Mutational analysis of a minibinder against an archaeal PPC domain protein

The target was a PPC domain-containing protein from Archaea. The site comprised a face of its β-sheet, neighbouring loops and a short helix near the C-terminus.

Target sequence: MSTNYTVILDDNEDIFSALETFAKENEITYGMIISAKGAIKHFDIISHGQRGTVEKINYKREFEVNALSGKIDVKDGGIRIKMNALVSSSGFTPITGELLNGKVAGSLQIVIRKVDMKKMIEA

The starting binder was a 64-residue design with two helices joined by a loop: SRIAEIEARILQLAIFLDFLQDMLNDRPDEFTDDEKEKIREQIQDTRRALRELREELEEEERRQ

Here is the predicted structure of the unmutated complex.
Amino acid sequence: MSTNYTVILDDNEDIFSALETFAKENEITYGMIISAKGAIKHFDIISHGQRGTVEKINYKREFEVNALSGKIDVKDGGIRIKMNALVSSSGFTPITGELLNGKVAGSLQIVIRKVDMKKMIEA
Amino acid sequence: SRIAEIEARILQLAIFLDFLQDMLNDRPDEFTDDEKEKIREQIQDTRRALRELREELEEEERRQ
């Protein structure tokens, strides 16, 4: 028996807004973003440079999502989503960092695990 | 590639570590003292795993 959800997002959907809506509809109070397959565009990503400097970079073109990991948590009636991504595109060195926003390019399939903290701690 | 696999695992564990820390920092009243102790153990285990993966990444980058 699986507690995983598969979310399929269509072209031009706002990734964070769609995930927020999905989490509300499915009553996900604690969630982990396990993986994704597809592409994104029009996104901001943060990477940490040497000595802890923060670089925010905007990309308008399409990048393939090679890995997506994140958390979903409900606090004070609001949903918090944080995602780290590994993305690539032809002619670019792969990029890793915290994804701040972005839109789906073509399609994006995201696997989310609803977390039961009591069960996770027992394991 | 091997580097990409290690990077993906690091991303996953880093988020998991953040998640565990949030439970202790933001929601301590949801857990018993025994449960908090188990969370702290998982935090230390995850930190160790991250350290090992980061070392493996550095070694793999030297080979590339």
């Amino acid at each position: 028996m699986s507690t995983n959800y598969t979310v399929i997002l269509d072209d031009n959907e706002d990734i964070f807004s769609a995930l927020e809506t999905f989490a509300k509809e499915n009553e996900i109070t604690y969630g982990m973003i396990i993986s994704a397959k597809g592409a994104i565009k029009h996104f901001d990503i943060i990477s940490h440079g040497q000595r802890g400097t923060v670089e925010k970079i905007n990309y308008k073109r399409e990048f393939e999502v090679n890995a997506l990991s994140g958390k979903i948590d409900v606090k004070d009636g609001g949903i918090r989503i944080k995602m780290n991504a590994l993305v690539s595109s032809s002619g670019f060195t792969p990029i890793t960092g915290e994804l701040l926003n972005g839109k789906v390019a073509g399609s994006l399939q995201i696997v989310i695990r609803k977390v039961d903290m009591k069960k996770m701690i027992e394991a | 590639s091997r580097i990409a696999e290690i990077e993906a695992r690091i991303l996953q564990l880093a988020i998991f570590l953040d998640f565990l820390q949030d439970m202790l920092n933001d929601r301590p009243d949801e857990f018993t003292d025994d449960e908090k102790e188990k969370i702290r153990e998982q935090i230390q285990d995850t930190r160790r795993a991250l350290r090992e993966l980061r070392e493996e990444l550095e070694e793999e980058e030297r080979r590339q």

All structures and binding outcomes were computed, and none was measured. Each mutant was made from the best design so far and compared with it. Below, mutated positions belong to the binder and the residues they contact belong to the target.

The first mutant was p.Asp34Arg + p.Gln42Met + p.Glu55Ala + p.Glu58Ala, all in the second helix. Only Gln42 had a steady contact, a hydrogen bond to the Met120 backbone. By the model's reckoning, the mutant bound about as well as the starting design, which was retained. Met42 packed against Met120, perhaps offsetting the lost bond, and the other new residues made no lasting contact.

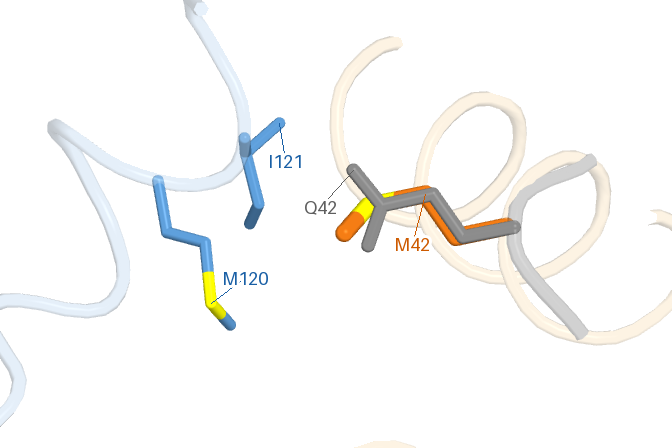
Binder p.Gln42Met beside target Met120 and Ile121, with the old side chain gray, the new one orange and target residues blue. Dashes in these pictures mark polar contacts in a single prediction; only those that persist from model to model count as bonds in the text.

In p.Phe16Ile + p.Phe19Tyr + p.Glu35Asp + p.Lys38Arg, the first-helix phenylalanines had both contacted Met32 and Met120, with Phe19 also reaching Tyr30, Lys71, Val115 and Met117. Glu35 had formed a salt bridge with Lys118, and Lys38 had rested on Ile121. The predicted complex was far weaker. No reliable pose emerged; disruption of the hydrophobic patch was a possible cause.

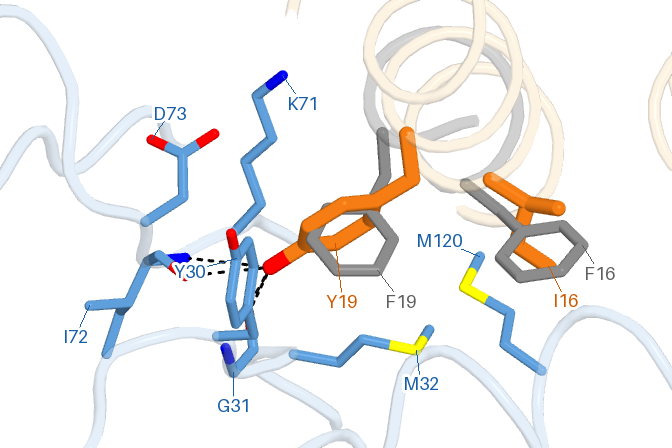
Binder p.Phe19Tyr and p.Phe16Ile near target Tyr30, Met32, Lys71 and Met120.

The mutant p.Phe16Gln + p.Glu35Arg again replaced the ring against Met32 and Met120 and the acid paired with Lys118. Modelled binding was severely impaired, and the pose was uncertain. Either a polar group among methionines or a positive charge facing lysine could have been responsible.

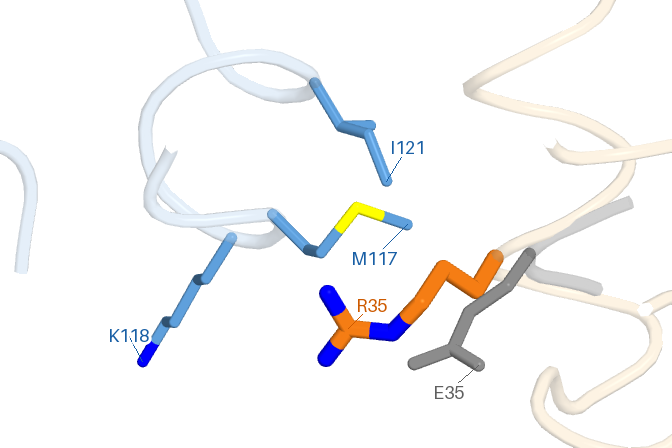
Binder p.Glu35Arg near target Met117, Lys118 and Ile121.

The mutation p.Leu20Ile altered a first-helix residue that only grazed Met120. Scoring suggested much poorer binding, with no dependable pose. So marginal a contact did not explain this, although β-branched isoleucine might have disturbed the binder's own helix packing.

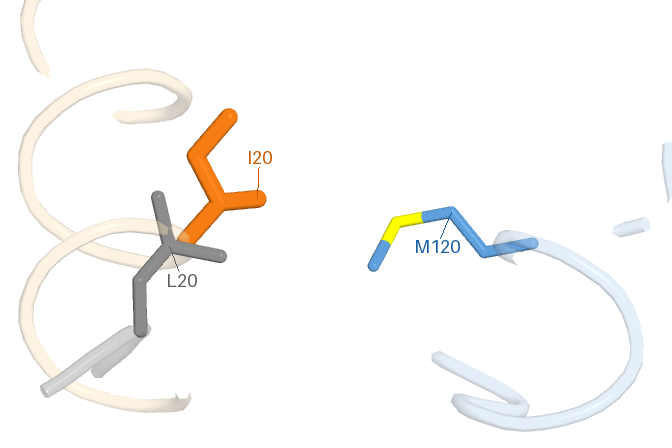
Binder p.Leu20Ile near target Met120.

At the end of the first helix, p.Asp26Glu lengthened an acid that formed salt bridges with Lys75 and Arg80 and lay close to the like-charged Asp73. The change was predicted to be roughly neutral and was not kept. Glu26 preserved these interactions, suggesting that either length of acid suited the site.

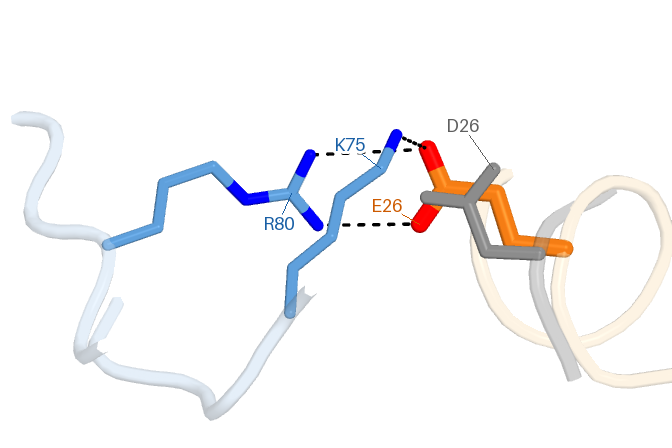
Binder p.Asp26Glu with target Lys75 and Arg80.

The mutation p.Ile15Ser replaced a first-helix residue packed against Ser69, Gly70, Lys71, Lys82 and Asn84. The model rated this mutant a weaker binder. Ser15 hydrogen-bonded to Ser69 and Asn84 but packed only on Ser69. The new bonds apparently did not repay the lost coverage of the sheet.

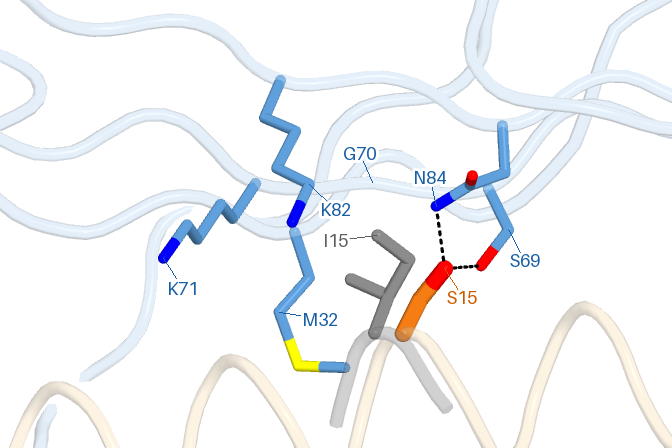
Binder p.Ile15Ser near target Ser69, Gly70, Lys71, Lys82 and Asn84.

The mutant p.Ile15Leu + p.Phe19Tyr + p.Ile39Leu + p.Gln42Leu changed the sheet contacts of Ile15 and Phe19, the packing of Ile39 on Ile121 and the bond from Gln42 to Met120. The computed complex was far weaker and could not be placed with confidence. Both Tyr19 mutants had now fared badly, but neither isolated that mutation.

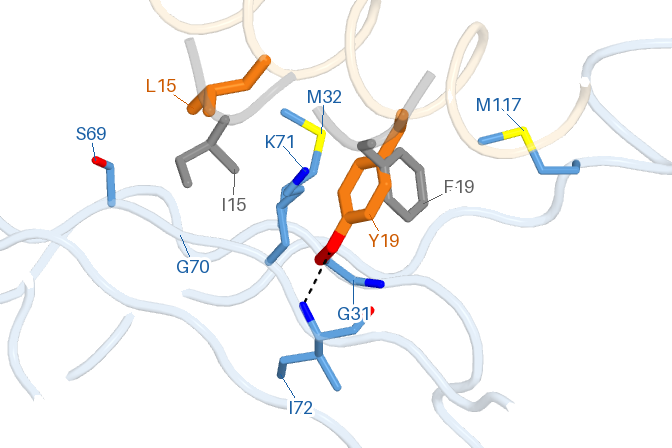
Binder p.Phe19Tyr and p.Ile15Leu near target Met32, Ser69, Gly70 and Lys71.

In p.Ala8Leu + p.Gln42Ser, first-helix Ala8 had lightly touched Ala67 and Ser69, while Gln42 had bonded to the Met120 backbone. Predicted binding was impaired. Leu8 packed on Ala67, Ser42 made no steady contact, and binder Leu11 lost Leu86. Added bulk might have shifted the helix, though the shortened residue 42 could also have contributed.

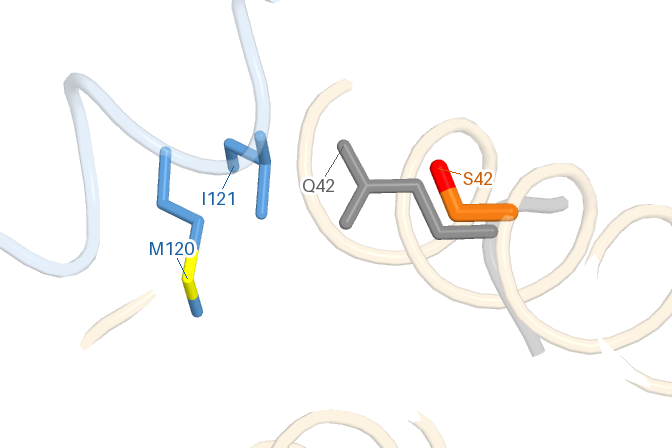
Binder p.Gln42Ser near target Met120 and Ile121.

The mutant p.Glu7His + p.Ile15Tyr + p.Phe16Arg + p.Phe31Tyr altered a faint first-helix contact with Leu86, the packing of Ile15 and Phe16, and a loop residue lying on Met117 and Ile121. Scoring suggested poorer binding, and no trustworthy pose resulted. Crowding at position 15 or charge at position 16 was a plausible cause.

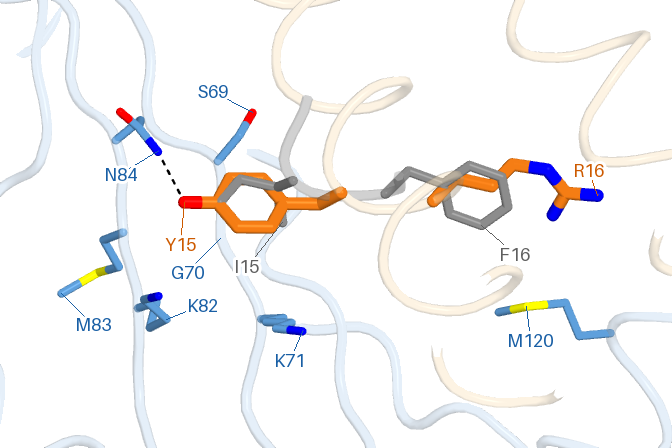
Binder p.Ile15Tyr and p.Phe16Arg near target Ser69, Lys71, Asn84 and Met120.

In p.Leu11Phe + p.Phe19Met + p.Glu30Arg + p.Phe31Leu, first-helix Leu11 had packed on Asn84, Ala85 and Leu86, and loop Glu30 had hydrogen-bonded to Tyr30 and, through its backbone, Lys118. Both phenylalanines had contacted Met117. The combination was predicted to be a heavy loss for binding. Without a credible pose, no single mutation could be blamed.

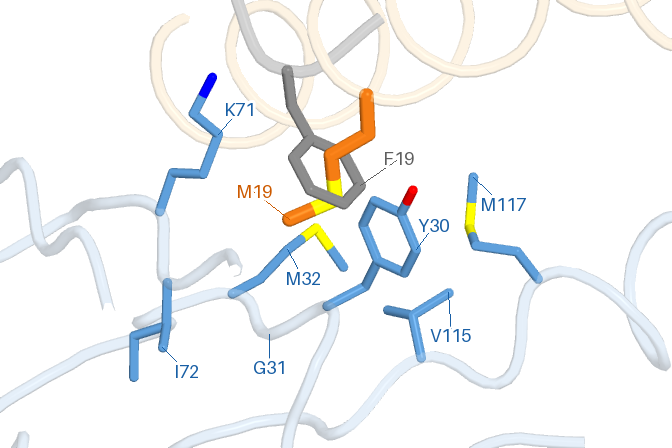
Binder p.Phe19Met near target Tyr30, Met32, Lys71, Val115 and Met117.

Near the start of the first helix, p.Ala4Met replaced a residue that scarcely reached Leu86. By the model's reckoning, this mutant was a stronger binder, and it became the best design so far. Met4 packed against Asn66, Leu86 and Pro94. Its long, flexible side chain probably buried surface that alanine had left uncovered.

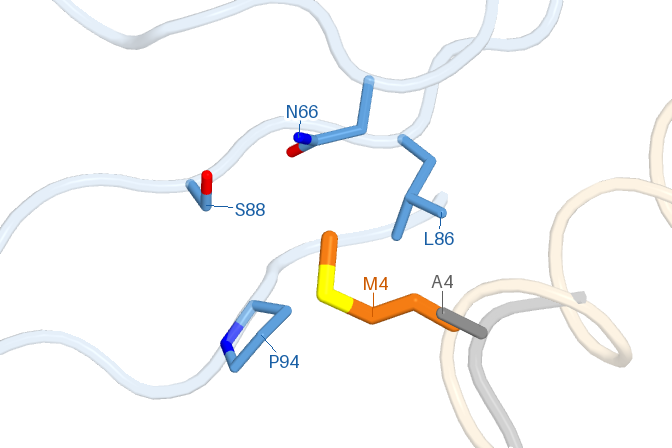
Binder p.Ala4Met with target Asn66, Leu86, Ser88 and Pro94.

The mutation p.Phe19Val shrank the residue that had spanned Tyr30, Met32, Lys71, Val115, Met117 and Met120. The predicted complex was tighter, and Val19 was carried forward with Met4. Valine retained Tyr30, Met32 and Met120. Elsewhere, binder Asp22 gained a hydrogen bond to Tyr30 and binder Arg27 packed on Met117, although Ile15 lost its contacts with the target lysines. The smaller side chain may have let neighbouring residues settle more favourably.

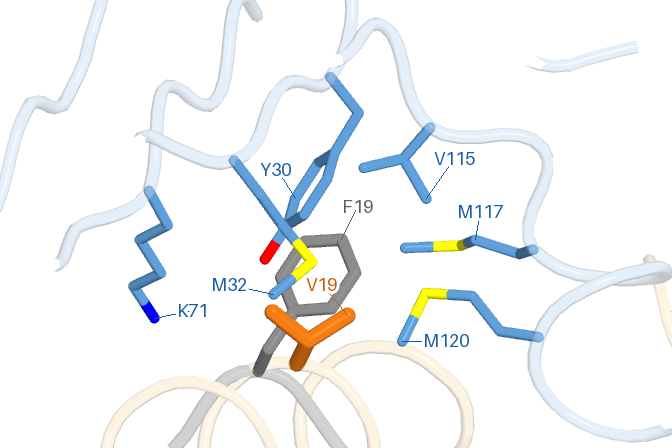
Binder p.Phe19Val among target Tyr30, Met32, Lys71, Val115, Met117 and Met120.

The mutation p.Ala14Lys changed a first-helix residue at the fringe of Asn84. Modelled binding was essentially preserved, and alanine was kept. Lys14 likewise only brushed Asn84, so it probably pointed largely into solvent.

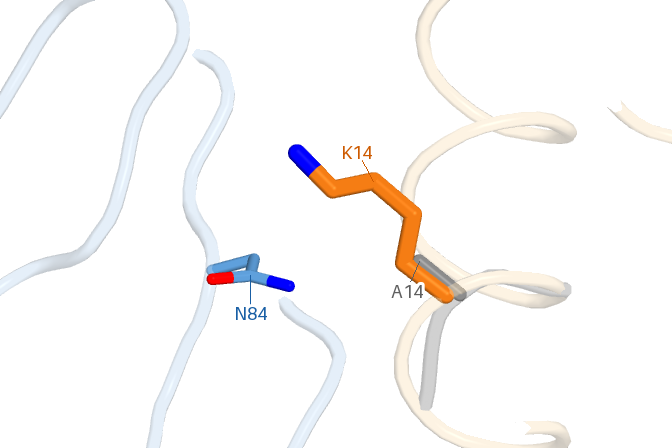
Binder p.Ala14Lys near target Asn84.

The mutation p.Leu11Asn exchanged the leucine on Asn84, Ala85 and Leu86 for a polar residue of similar size. Scoring suggested much poorer binding. Asn11 packed on Asn84 and hydrogen-bonded to Thr96 but no longer lay against Ala85 or Leu86. In this background, the bond seemed a poor exchange for nonpolar packing.

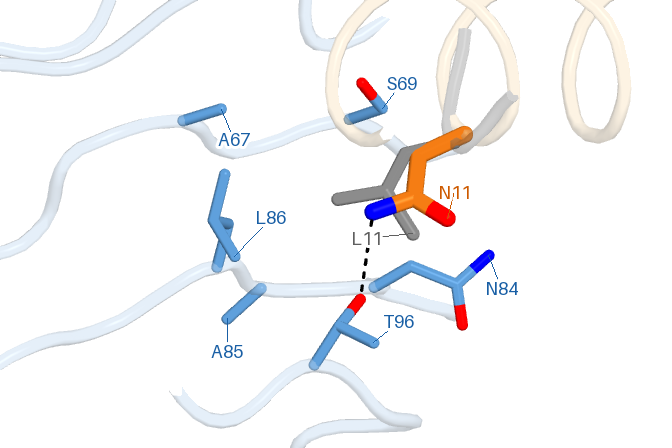
Binder p.Leu11Asn near target Asn84, Ala85, Leu86 and Thr96.

The mutant p.Leu11Phe + p.Arg27Tyr + p.Ile39Lys + p.Gln42Ile replaced the same leucine, a loop arginine that paired with Asp73 and packed on Met117, the isoleucine on Ile121, and a by then peripheral glutamine. It was predicted to lose badly. Phe11 contacted Ser69, Asn84 and Ala85 but missed Leu86, and Tyr27 packed on Tyr30 and Met117. Lys39 and Ile42 made little or no contact, and binder Asp18 lost its salt bridge to Lys82. These scattered losses probably outweighed the gains.

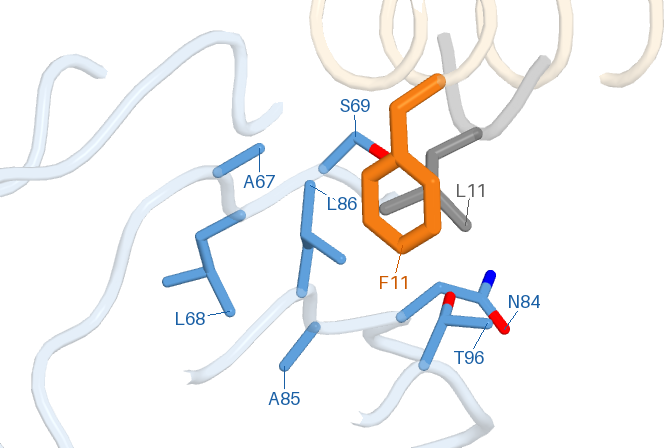
Binder p.Leu11Phe near target Ser69, Asn84, Ala85 and Leu86.

In p.Phe16Tyr + p.Pro28Ser, Phe16 had packed on Met120, and loop Pro28 had no steady partner. The model rated the mutant about equal to the best design so far, which stood. Tyr16 still lay on Met120 and Ser28 remained free, suggesting that keeping the ring was sufficient.

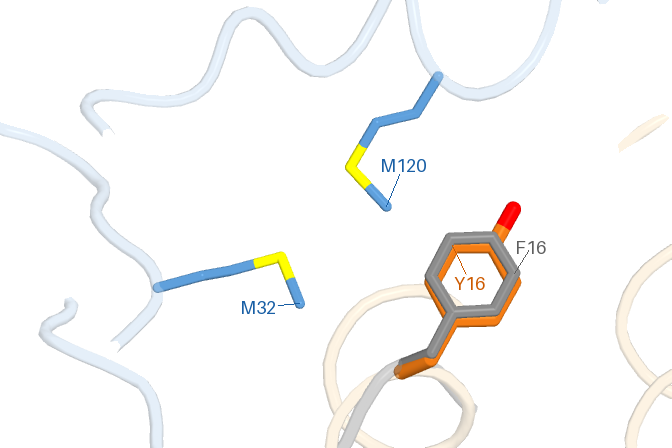
Binder p.Phe16Tyr near target Met32 and Met120.

In p.Gln12Ala + p.Glu30Leu, first-helix Gln12 had skimmed Ile34 and Ser69, while Glu30 had retained only its backbone bond to Lys118. The computed complex was tighter, and both mutations were adopted. Leu30 kept that bond and added packing on Met117, whereas Ala12 hardly touched Ser69; binder Arg27 lost its salt bridge to Asp73. The added hydrophobic contact was a plausible benefit, but the two mutations were not separated.

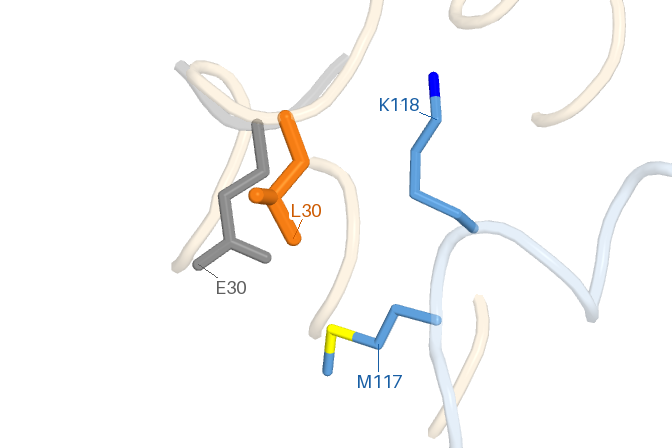
Binder p.Glu30Leu with target Met117 and Lys118.

The mutation p.Leu11Asn was then introduced into this updated design, where Leu11 still packed on Asn84, Ala85 and Leu86. Predicted binding was severely impaired. No reliable pose was obtained, consistent with the leucine anchoring this part of the helix.

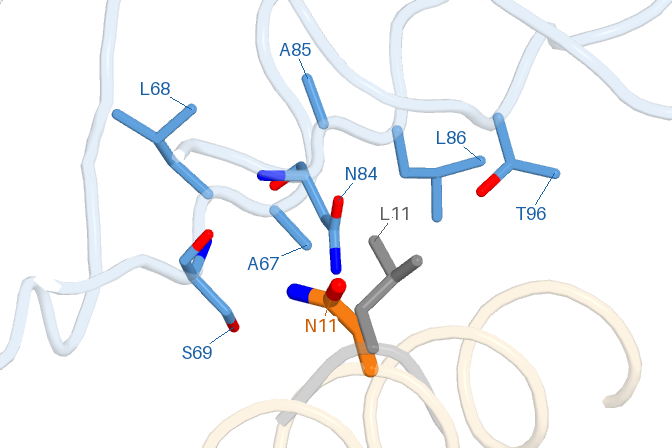
Binder p.Leu11Asn laid onto the earlier design's pose, near target Asn84, Ala85, Leu86 and Thr96.

In p.Glu7Leu + p.Leu11Asn + p.Arg27Tyr + p.Gln42Met, Glu7 and Leu11 had both packed on Leu86, Arg27 had rested on Met117, and Gln42 had grazed Met120 and Ile121. Scoring suggested better binding, and all four mutations were kept. Leu7 covered Leu86 and Thr96, while Asn11 hydrogen-bonded to Asn84, the Ala85 backbone and Thr96. Tyr27 packed on Tyr30, Lys75 and Met117 and hydrogen-bonded to Asp73, and Met42 packed on Ile121. Leu7 may have supplied the nonpolar cover that Asn11 alone forfeited, although no mutant isolated this pairing.

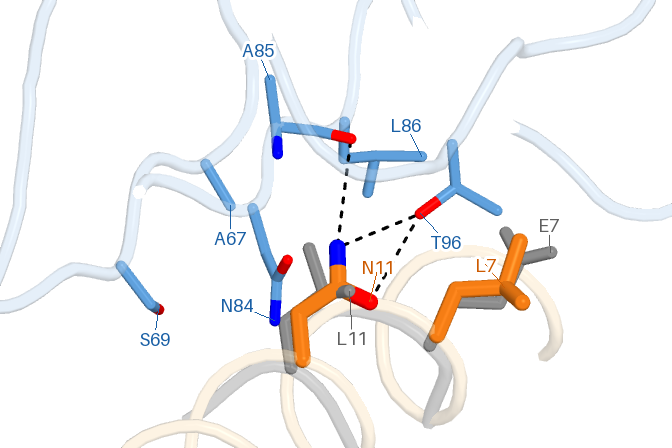
Binder p.Leu11Asn and p.Glu7Leu with target Asn84, Ala85, Leu86 and Thr96.

This mutant was the best design overall, with a confidently modelled interface and far better predicted binding than the start. It carried p.Ala4Met + p.Glu7Leu + p.Leu11Asn + p.Gln12Ala + p.Phe19Val + p.Arg27Tyr + p.Glu30Leu + p.Gln42Met.

Final sequence: SRIMEILARINALAIFLDVLQDMLNDYPDLFTDDEKEKIREMIQDTRRALRELREELEEEERRQ

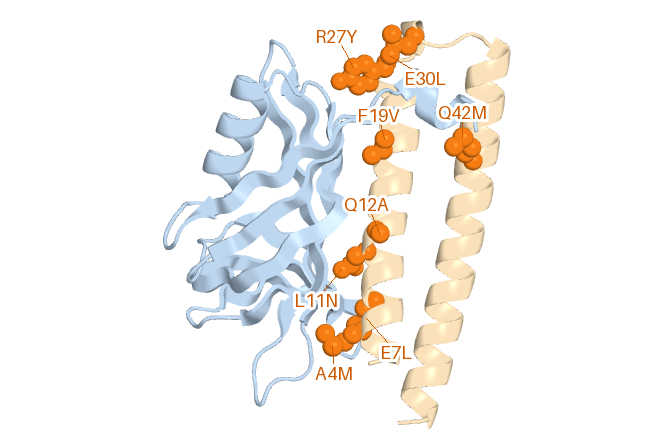
The final complex, with the target pale blue, the binder pale orange and side chains that differ from the start as orange spheres.

Overall, the predictions favoured hydrophobic cover at both ends of the site. Around target Leu86, they favoured a long nonpolar residue at binder position 4 and leucine at 11, or asparagine at 11 when accompanied by Leu7, Tyr27 and Met42. In the middle, they favoured isoleucine at 15, an aromatic ring at 16 and compact valine at 19. Binder Met23, Tyr27, Phe31, Ile39 and Met42 covered the target's Met117 to Ile121 helix, while acids at binder positions 18, 22, 26 and 35 met target Lys82, Lys71, Arg80, Lys75 and Lys118. The predictions disfavoured serine at 15, isoleucine at 20 and asparagine alone at 11. Less certainly, because they appeared only in combinations, they also argued against non-aromatic residues at 16, phenylalanine at 11, tyrosine at 19 and positive charge at 35 or 39.